Substitutions in a minibinder designed against phosphoglycolate phosphatase

The target was phosphoglycolate phosphatase from Burkholderiales, an enzyme that removes the phosphate from 2-phosphoglycolate. The site combined a partly hydrophobic helical surface with neighboring loops rich in polar and charged residues. All structures and effects described here came from a prediction model, and real binding may differ.

Target sequence: MNSGHLPPLQACMLDLDGTLVDTMGDFVVVLGRVLGELGLPNVSPAFIEHTIGKGSEHLVRTTLVEAGGAPELFDRAWPLYQRIYAEVNGAHADVYPGVVEGLEWLRSRGVALAVMTNKPAAPARELVRRKGLAVYFAHIFGGDDFPKKKPDPLPLLKTCEALGTPPSATWMVGDSRNDAEAAHAAGCPLVLVTYGYNHGEDIRAVRALRHVDRLDQLNGAGPS

Starting binder, 93 residues: NDIIKKFLKIFKAAKKKYKKKIKKNDDDDDEYDEMTQIFNQFANTFYRLKKVQKKLDDDDDDDDDDDDLEDLYEFLEKKFKRYLKLLRKLLKQ

Structure prediction before any mutation:
């Protein structure tokens, strides 16, 4: 048992949307095109921000309902979403301030890094590549890499296995209760960023090892 | 474009006042912790607003995307104004 104040940090896995990359611009464009092709009204950016993080099927299904569409439209909406997302991916997305600095700090300490997201793996890998972040990560895992998604602990446990580190020394960095539940259940120390997509919750009220307003605050008194 | 320049001026003034306040920060003062949280949300919202404005100004021009990005801009603008109001209240004590 570690008797120190901070758990060991041998590796770190990080959520993508709302943690590393602000993807709201991509989602408003993609969902606007999907809804337009289906003859449905747009949904608000507030709705989209509230809905991101629980997987792309969930996003599409809930967007159809919000726009007043019949549930059966999902069979048309889903392949349309996938095609349009592949075209748009990264065009309107931006890396959050402090993310590159935070990743550099983790790497400089010899911390092994992975992405663990509910976003499908292919678009996740492409987004990370397009934003110049791929160099930091030993692994990039998406929501379809494993039989279950966050908040189930399974994808976090599998990521720990791939990194070769125990859960208790593999920190999870995320932006929502979804990440928190997965981390707590996996036994991973949790860091929550405050700037992401938290489904309208008070993210500071969600139990975590730390809350940070920028990723580079992981060191706080570090090189910046 | 004139609107984002106005927001930059507002942001810089608020940041200056915030930095002066935190120099006297007592680590146990919950009001200063809340002020820092609101300032960081304000700063992040301004960053996002600038990024969307830049995309709207881009002559690359798939105008179909511009309507959706304008809606996002309005959402972020409302957020910016809300955080500014909260921050100004906290700065007054």
């Amino acid at each position: 048992m570690n008797s120190g104040h901070l758990p060991p940090l041998q590796a770190c896995m990080l959520d993508l949307d709302g943690t590393l990359v602000d993807t709201m611009g991509d989602f408003v464009v993609v969902l606007g095109r999907v809804l337009g092709e289906l003859g449905l009204p747009n949904v608000s950016p507030a709705f989209i921000e509230h809905t991101i993080g629980k997987g792309s099927e969930h996003l599409v299904r809930t967007t159809l309902v919000e726009a007043g569409g019949a549930p059966e439209l999902f069979d048309r909406a889903w392949p349309l979403y996938q095609r349009i997302y592949a075209e748009v991916n990264g065009a309107h997305a931006d890396v959050y301030p402090g993310v590159v600095e935070g990743l550099e700090w983790l790497r400089s300490r010899g911390v092994a890094l992975a992405v663990m997201t509910n976003k499908p793996a292919a678009p996740a890998r492409e987004l990370v590549r397009r934003k110049g972040l791929a160099v930091y990560f030993a692994h990039i895992f998406g929501g379809d890499d494993f039989p279950k998604k966050k908040p189930d602990p399974l994808p976090l446990l599998k990521t720990c296995e791939a990194l070769g580190t125990p859960p208790s020394a593999t920190w999870m960095v995320g932006d929502s209760r979804n990440d928190a539940e997965a981390a707590h259940a996996a036994g991973c120390p949790l860091v929550l960023v405050t700037y992401g997509y938290n489904h309208g919750e008070d993210i500071r009220a969600v139990r975590a090892l730390r809350h940070v307003d920028r990723l580079d605050q992981l060191n706080g008194a570090g090189p910046s | 474009n004139d609107i984002i320049k106005k927001f930059l001026k507002i942001f810089k003034a608020a940041k200056k006042k915030y930095k002066k306040k935190i120099k006297k920060n007592d680590d146990d003062d919950d009001e200063y912790d809340e002020m820092t949280q609101i300032f960081n949300q304000f700063a992040n919202t301004f960053y996002r607003l600038k990024k969307v404005q830049k995309k709207l100004d881009d002559d690359d021009d798939d105008d179909d995307d511009d309507d959706d990005l304008e809606d996002l801009y309005e959402f972020l603008e409302k957020k910016f104004k809300r955080y500014l109001k909260l921050l100004r209240k906290l700065l007054k004590q």

The binder's second helix faced target residues including Asp22, Asp94, Thr194, Arg204 and Asp213. Its third helix lay across target Met24, Val28, Val29 and Pro45, with Arg33 and Glu49 at either end. Every substitution below was in the binder, and each variant was built on and compared with the template, meaning the best design up to that point.

Think of Gln37Thr as a predicted upgrade to binding. In the second helix, Gln37 had rested against target Arg204 and hydrogen bonded to it, and threonine did both as well, so the contacts did not explain the gain. A shorter, less flexible side chain may have made the same bond at a lower cost in ordering. This variant became the template.

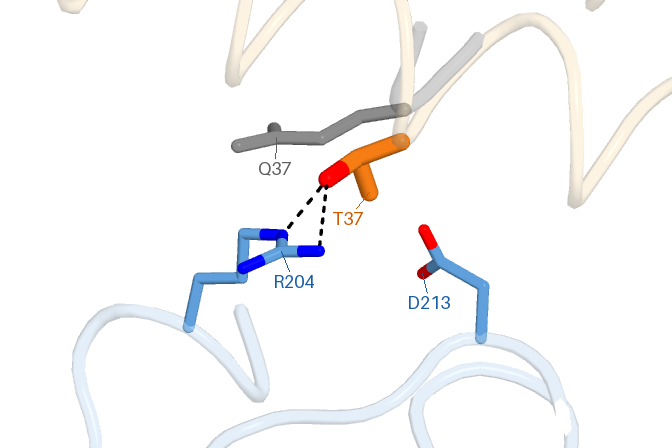
Gln37Thr near target Arg204 and Asp213, with the old side chain in gray, the new one in orange and target residues in blue. These views use one predicted model apiece and draw its polar contacts as dashes; the description keeps to bonds found in a majority of the models.

Gln41Arg+Leu72Ser was flagged as probably far looser than the template. Gln41, in the second helix, had hydrogen bonded to the backbone of target Thr194, while Leu72, in the third, had covered target Met24 and Val28. The variant could not be placed reliably, leaving no new contacts to read. Losing hydrophobic cover or bringing a positive charge near target Arg204 could have hurt, but the effects were inseparable. Both substitutions were dropped.

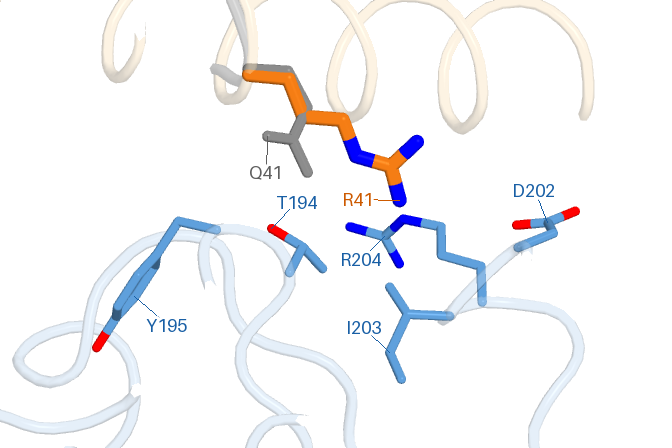
Gln41Arg, laid onto the earlier design's pose, with target Thr194, Tyr195 and Arg204.

The complex with the Asp62Trp+Asp71Asn variant was predicted to hold about as tightly as the template's. Loop residue Asp62 had only grazed target Arg33, and tryptophan found no lasting partner. In the third helix, Asn71 leaned on target Pro45 just as aspartate had, a contact that would not be expected to need a charge. The template stayed.

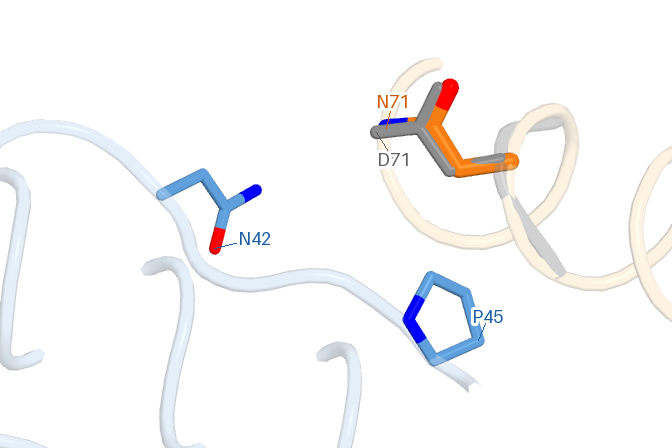
Asp71Asn beside target Asn42 and Pro45.

Leu72Tyr counted as an upgrade to modelled binding. Tyrosine kept leucine's contacts with target Met24 and Val28 and also reached Gly25. Glycine leaves room on a helix surface, which the larger ring plausibly filled. Elsewhere, binder Thr37 gained a hydrogen bond to target Asp213, and binder Lys51 and Asp62 formed salt bridges with target Asp94 and Arg33. In exchange, Thr37 stopped resting against Arg204, binder Asn40 lost its hydrogen bond to Asp213, and binder Tyr47 left target Pro97. Tyr72 was carried forward.

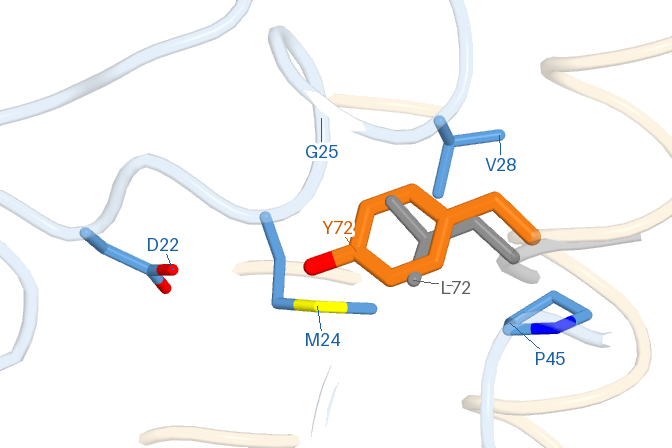
Leu72Tyr with target Met24, Gly25 and Val28.

Asp65Glu came out as probably indistinguishable from the template. Asp65, in the third helix, had formed a salt bridge with target Arg33. The longer glutamate instead touched target Val29 and hydrogen bonded to His92, while binder Asp62 also lost its bridge to Arg33. The gains and losses apparently balanced, and Asp65 stayed.

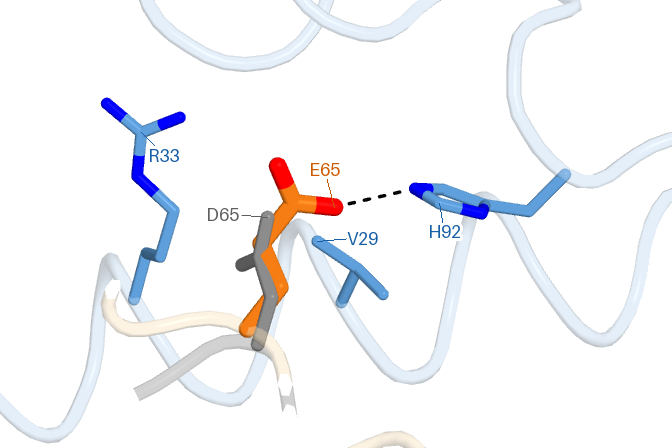
Asp65Glu among target Val29, Arg33 and His92.

The Tyr72Phe variant was expected to bind less tightly than the template. Phenylalanine covered the same target residues, Met24, Gly25 and Val28, and binder Asp68 and Phe75 even added contacts with target Val29 and Met24, respectively. Since only the hydroxyl had been removed, that group seemed to matter, although no hydrogen bond from it appeared to account for the difference. Tyrosine was retained.

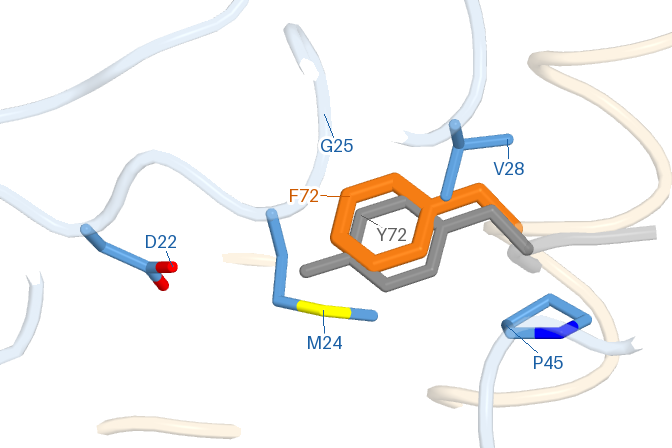
Tyr72Phe over target Met24, Gly25 and Val28.

Think of Thr37Val as a large downgrade to predicted binding. Threonine had sat against target Thr194 and hydrogen bonded to both Arg204 and Asp213, whereas valine merely lay against Arg204. Binder Lys51 also lost its salt bridge to target Asp94. Contacts regained by binder Asn40, Tyr47 and Arg48 with target Asp213, Pro97 and Glu49, respectively, did not compensate. Valine has nearly threonine's shape, with a methyl replacing the hydroxyl, so the likely lesson was that this charged spot needed a hydrogen bonding group. Thr37 stayed.

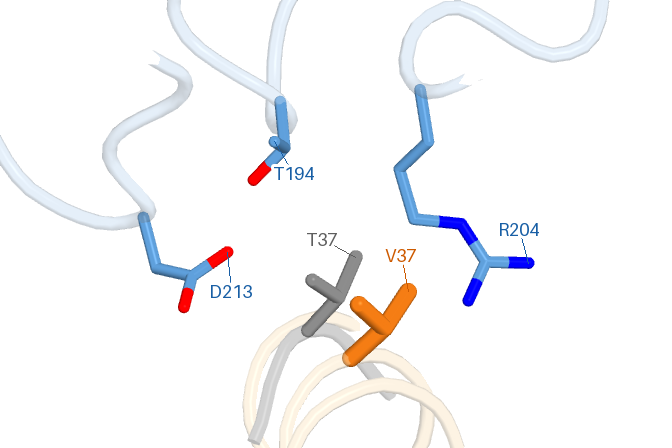
Thr37Val with target Thr194, Arg204 and Asp213.

Leu69Ala was flagged as probably much looser than the template. Leu69, in the third helix, had made a hydrophobic contact with target Val29, and with alanine the model found no dependable arrangement of the complex. That suggested the leucine's bulk helped seat the helix, although it might also have supported the binder's own fold. The substitution was discarded.

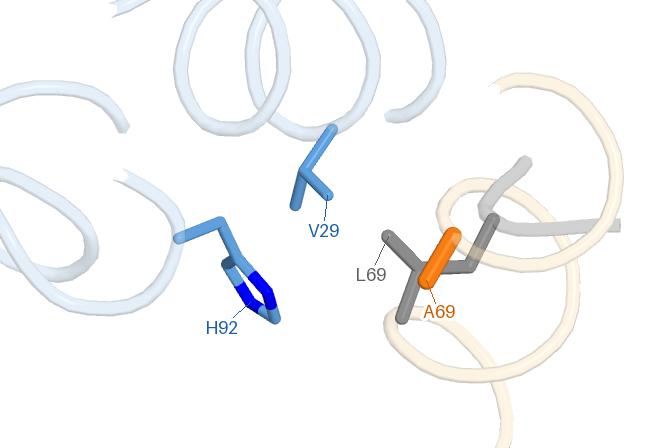
Leu69Ala near target Val29 and His92.

The complex with the Thr36Asn+Tyr83Leu variant was computed to be tighter than the template's. Position 36, in the second helix, only brushed target Asp213 with either side chain, and position 83, in the third, had no consistent target contact before or after. Binder Asp68 picked up a contact with target Val29, but that hardly explained the result. An indirect effect on how the helices sat was possible, and neither substitution could be credited alone. Both entered the template.

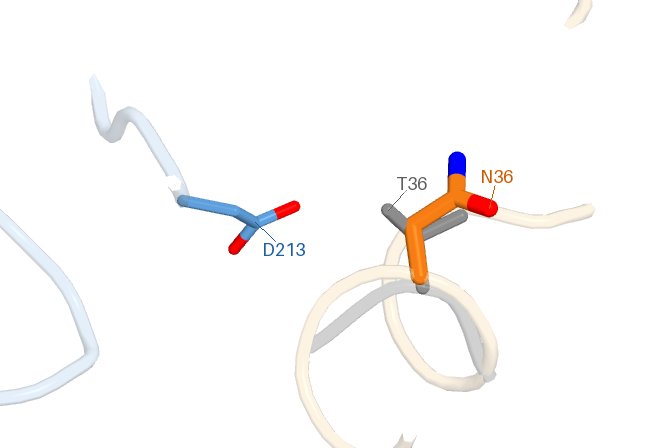
Thr36Asn beside target Asp213.

Asp30Glu amounted to a neutral substitution for predicted binding. This loop position made no sustained contact with the target as either acid, so little change was unsurprising. Nearby, binder Asp33 formed a salt bridge with target Arg204, without evident benefit. The template was unchanged.

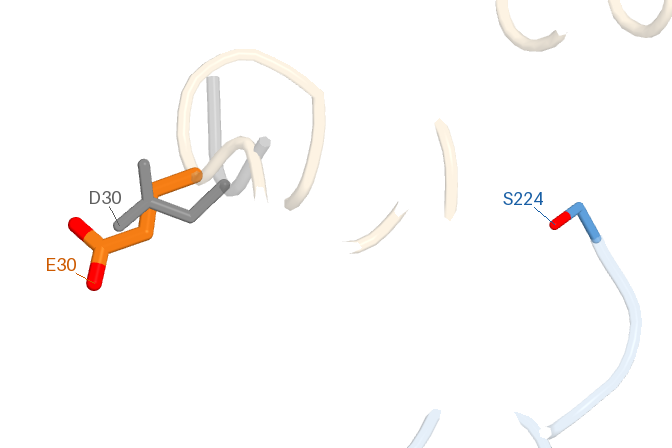
Asp30Glu with target Ser224.

Phe75His registered as probably no different from the template. In the third helix, Phe75 had lain across target Pro45, Ala46 and Glu49. Histidine kept the first two contacts and hydrogen bonded to Glu49, so a polar interaction may have offset the loss of some hydrophobic surface. Phe75 remained.

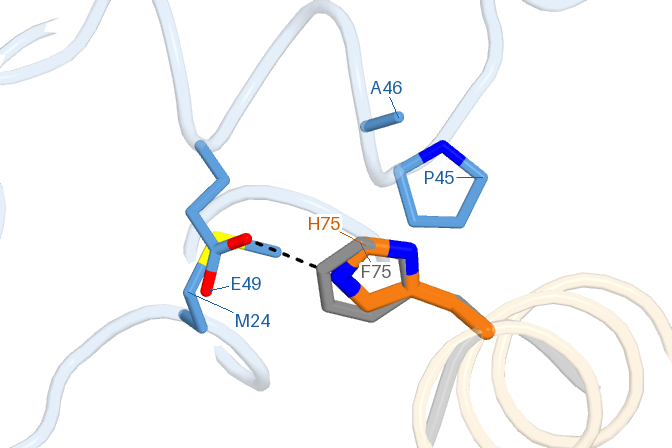
Phe75His against target Pro45, Ala46 and Glu49.

The Asn40Lys variant was predicted to bind more weakly than the template. Asn40, in the second helix, had rested against target Asp213. Lysine might seem a natural partner for that acid, but it touched Asp213 without forming a salt bridge and extended to target Arg214. Repulsion between the two positive charges was the likely cost, and asparagine was kept.

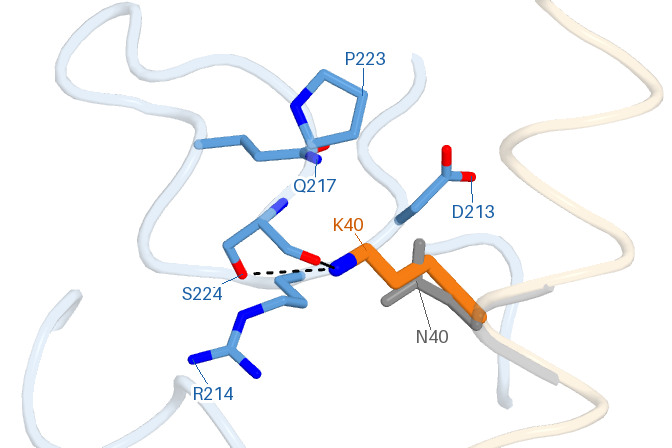
Asn40Lys near target Asp213 and Arg214.

Think of Arg48Met+Asp68Tyr as neutral for modelled binding. In the second helix, Arg48 had formed salt bridges with target Asp22 and Asp94 and a hydrogen bond to the His92 backbone, while methionine simply touched the two acids. Asp68 had contacted target Val28 and Val29 and hydrogen bonded to Asn42. Tyrosine spread over Val29, Gly32, Arg33 and Asn42, and bonded to the Gly32 backbone instead. A gain at one position could have hidden a loss at the other, or both may have mattered little. Neither was adopted.

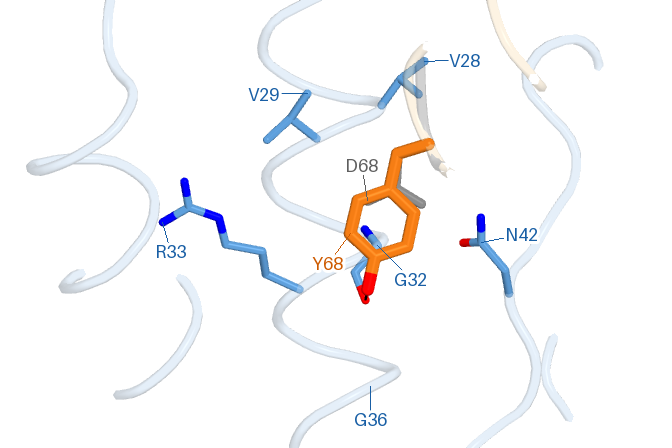
Asp68Tyr with target Val29, Gly32, Arg33 and Asn42.

Lys55Tyr was flagged as probably level with the template. Both side chains at this second-helix position lay against target His92, but tyrosine exchanged lysine's hydrogen bond to the Ala91 backbone for one to Asp94. Binder Asp33 and Tyr47 gained contacts with target Arg204 and Pro97, while binder Asp68 lost touch with target Val29. It looked like an even trade, and Lys55 stayed.

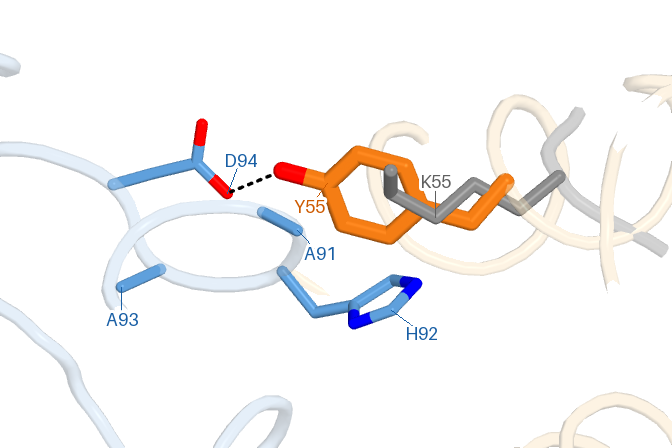
Lys55Tyr beside target Ala91, His92 and Asp94.

The complex with the Phe75Trp variant was expected to be about as tight as the template's. Tryptophan preserved the contacts with target Pro45, Ala46 and Glu49 and extended to Met24. Taken with the histidine result, this suggested that the surface accepted rings of several sizes without rewarding extra bulk. Phenylalanine was kept.

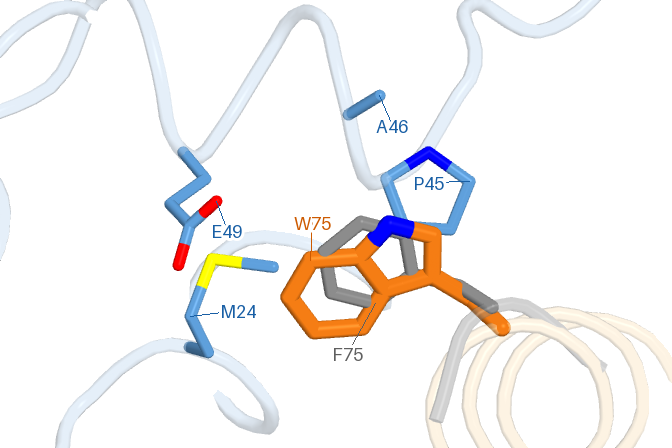
Phe75Trp with target Met24, Pro45, Ala46 and Glu49.

Asn40His+Arg48Gln was a neutral change for computed binding. His40 kept asparagine's contact with target Asp213 and also reached Arg214, as lysine had, but histidine is mostly uncharged and presumably escaped the repulsion. Gln48 gave up arginine's salt bridges and backbone bond, instead touching target Asp22 and hydrogen bonding to Asp94. Binder Asp33 again paired with target Arg204. Arg48 had now been replaced twice without a net penalty, though never alone. The template stood.

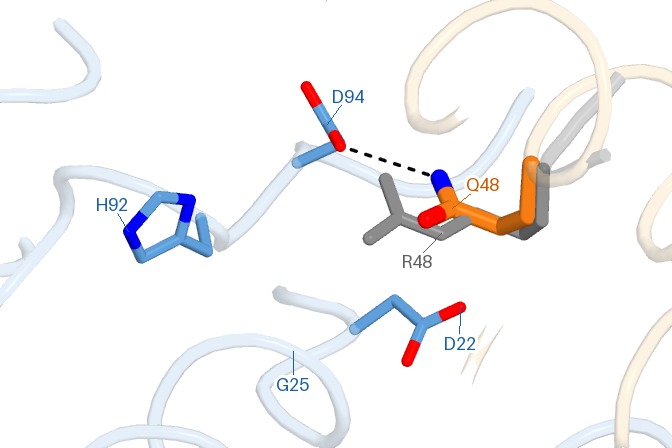
Arg48Gln near target Asp22, His92 and Asp94.

Asp68Gln emerged as probably indistinguishable from the template. Glutamine stayed against target Val28 and Val29 and added Gly32, but lost the hydrogen bond to Asn42, while binder Asp71 touched target Pro45. Neither the charge nor that bond appeared essential, and the substitution was not kept.

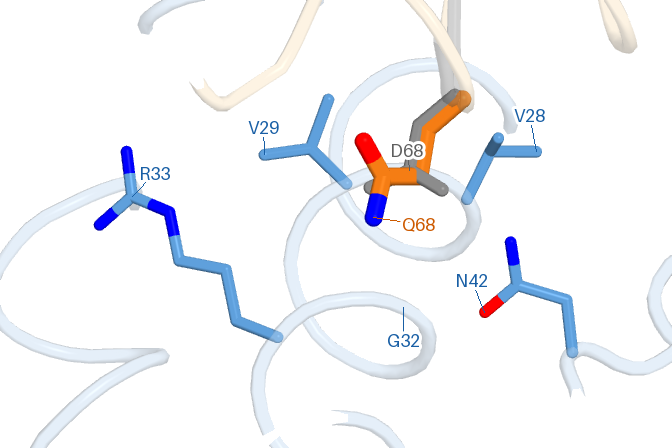
Asp68Gln with target Val28, Val29, Gly32 and Asn42.

The Asp68Ser variant was predicted to bind about as tightly as the template. The small serine retained only the contact with target Val28, giving up Val29 and Asn42, and binder Asp71 again met target Pro45. Position 68 thus seemed to contribute little despite lying in the interface, and Asp68 stayed.

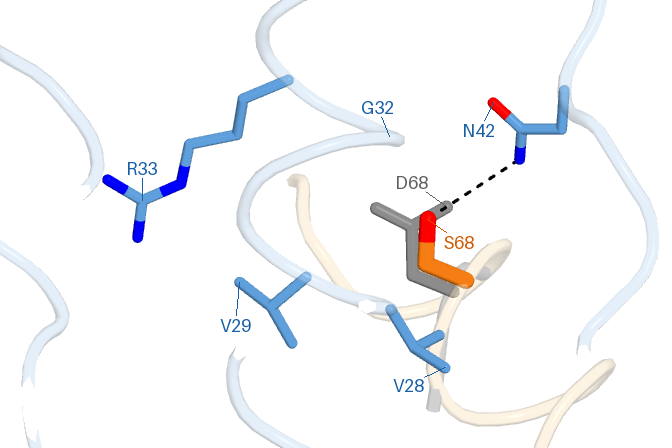
Asp68Ser near target Val28, Val29 and Asn42.

The best design overall was the starting binder with Thr36Asn+Gln37Thr+Leu72Tyr+Tyr83Leu. It was predicted to bind far better than the start, and its interface was modelled with confidence.

Final binder: NDIIKKFLKIFKAAKKKYKKKIKKNDDDDDEYDEMNTIFNQFANTFYRLKKVQKKLDDDDDDDDDDDDLEDYYEFLEKKFKRLLKLLRKLLKQ

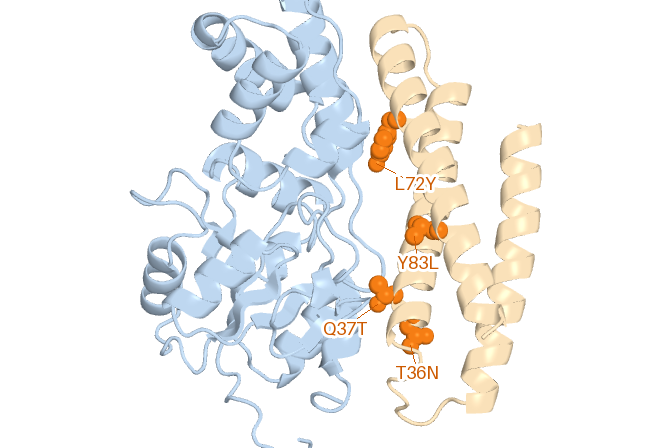
The final complex, with the target in pale blue, the binder in pale orange and side chains that differ from the start as orange spheres.

For this target, the predictions favored a hydrophobic grip from the third helix and a small polar anchor on the second. Binder position 69 wanted leucine's bulk against target Val29, and position 72 did best with tyrosine over target Met24, Gly25 and Val28. Position 37 preferred threonine, with its hydroxyl bonding to target Arg204 and Asp213. Asn36 and Leu83 were favored as a pair, for reasons the contacts left unclear.

The surrounding positions were more forgiving. Binder position 75 accepted each aromatic ring tried against target Pro45, position 68 took aspartate, glutamine or serine, position 65 either acid, and position 55 lysine or tyrosine. Extra contacts there did not raise predicted affinity. The predictions argued against valine at 37, alanine at 69, phenylalanine in place of Tyr72, the Gln41Arg+Leu72Ser pair, and a positive charge at 40, where target Arg214 lay just beyond Asp213.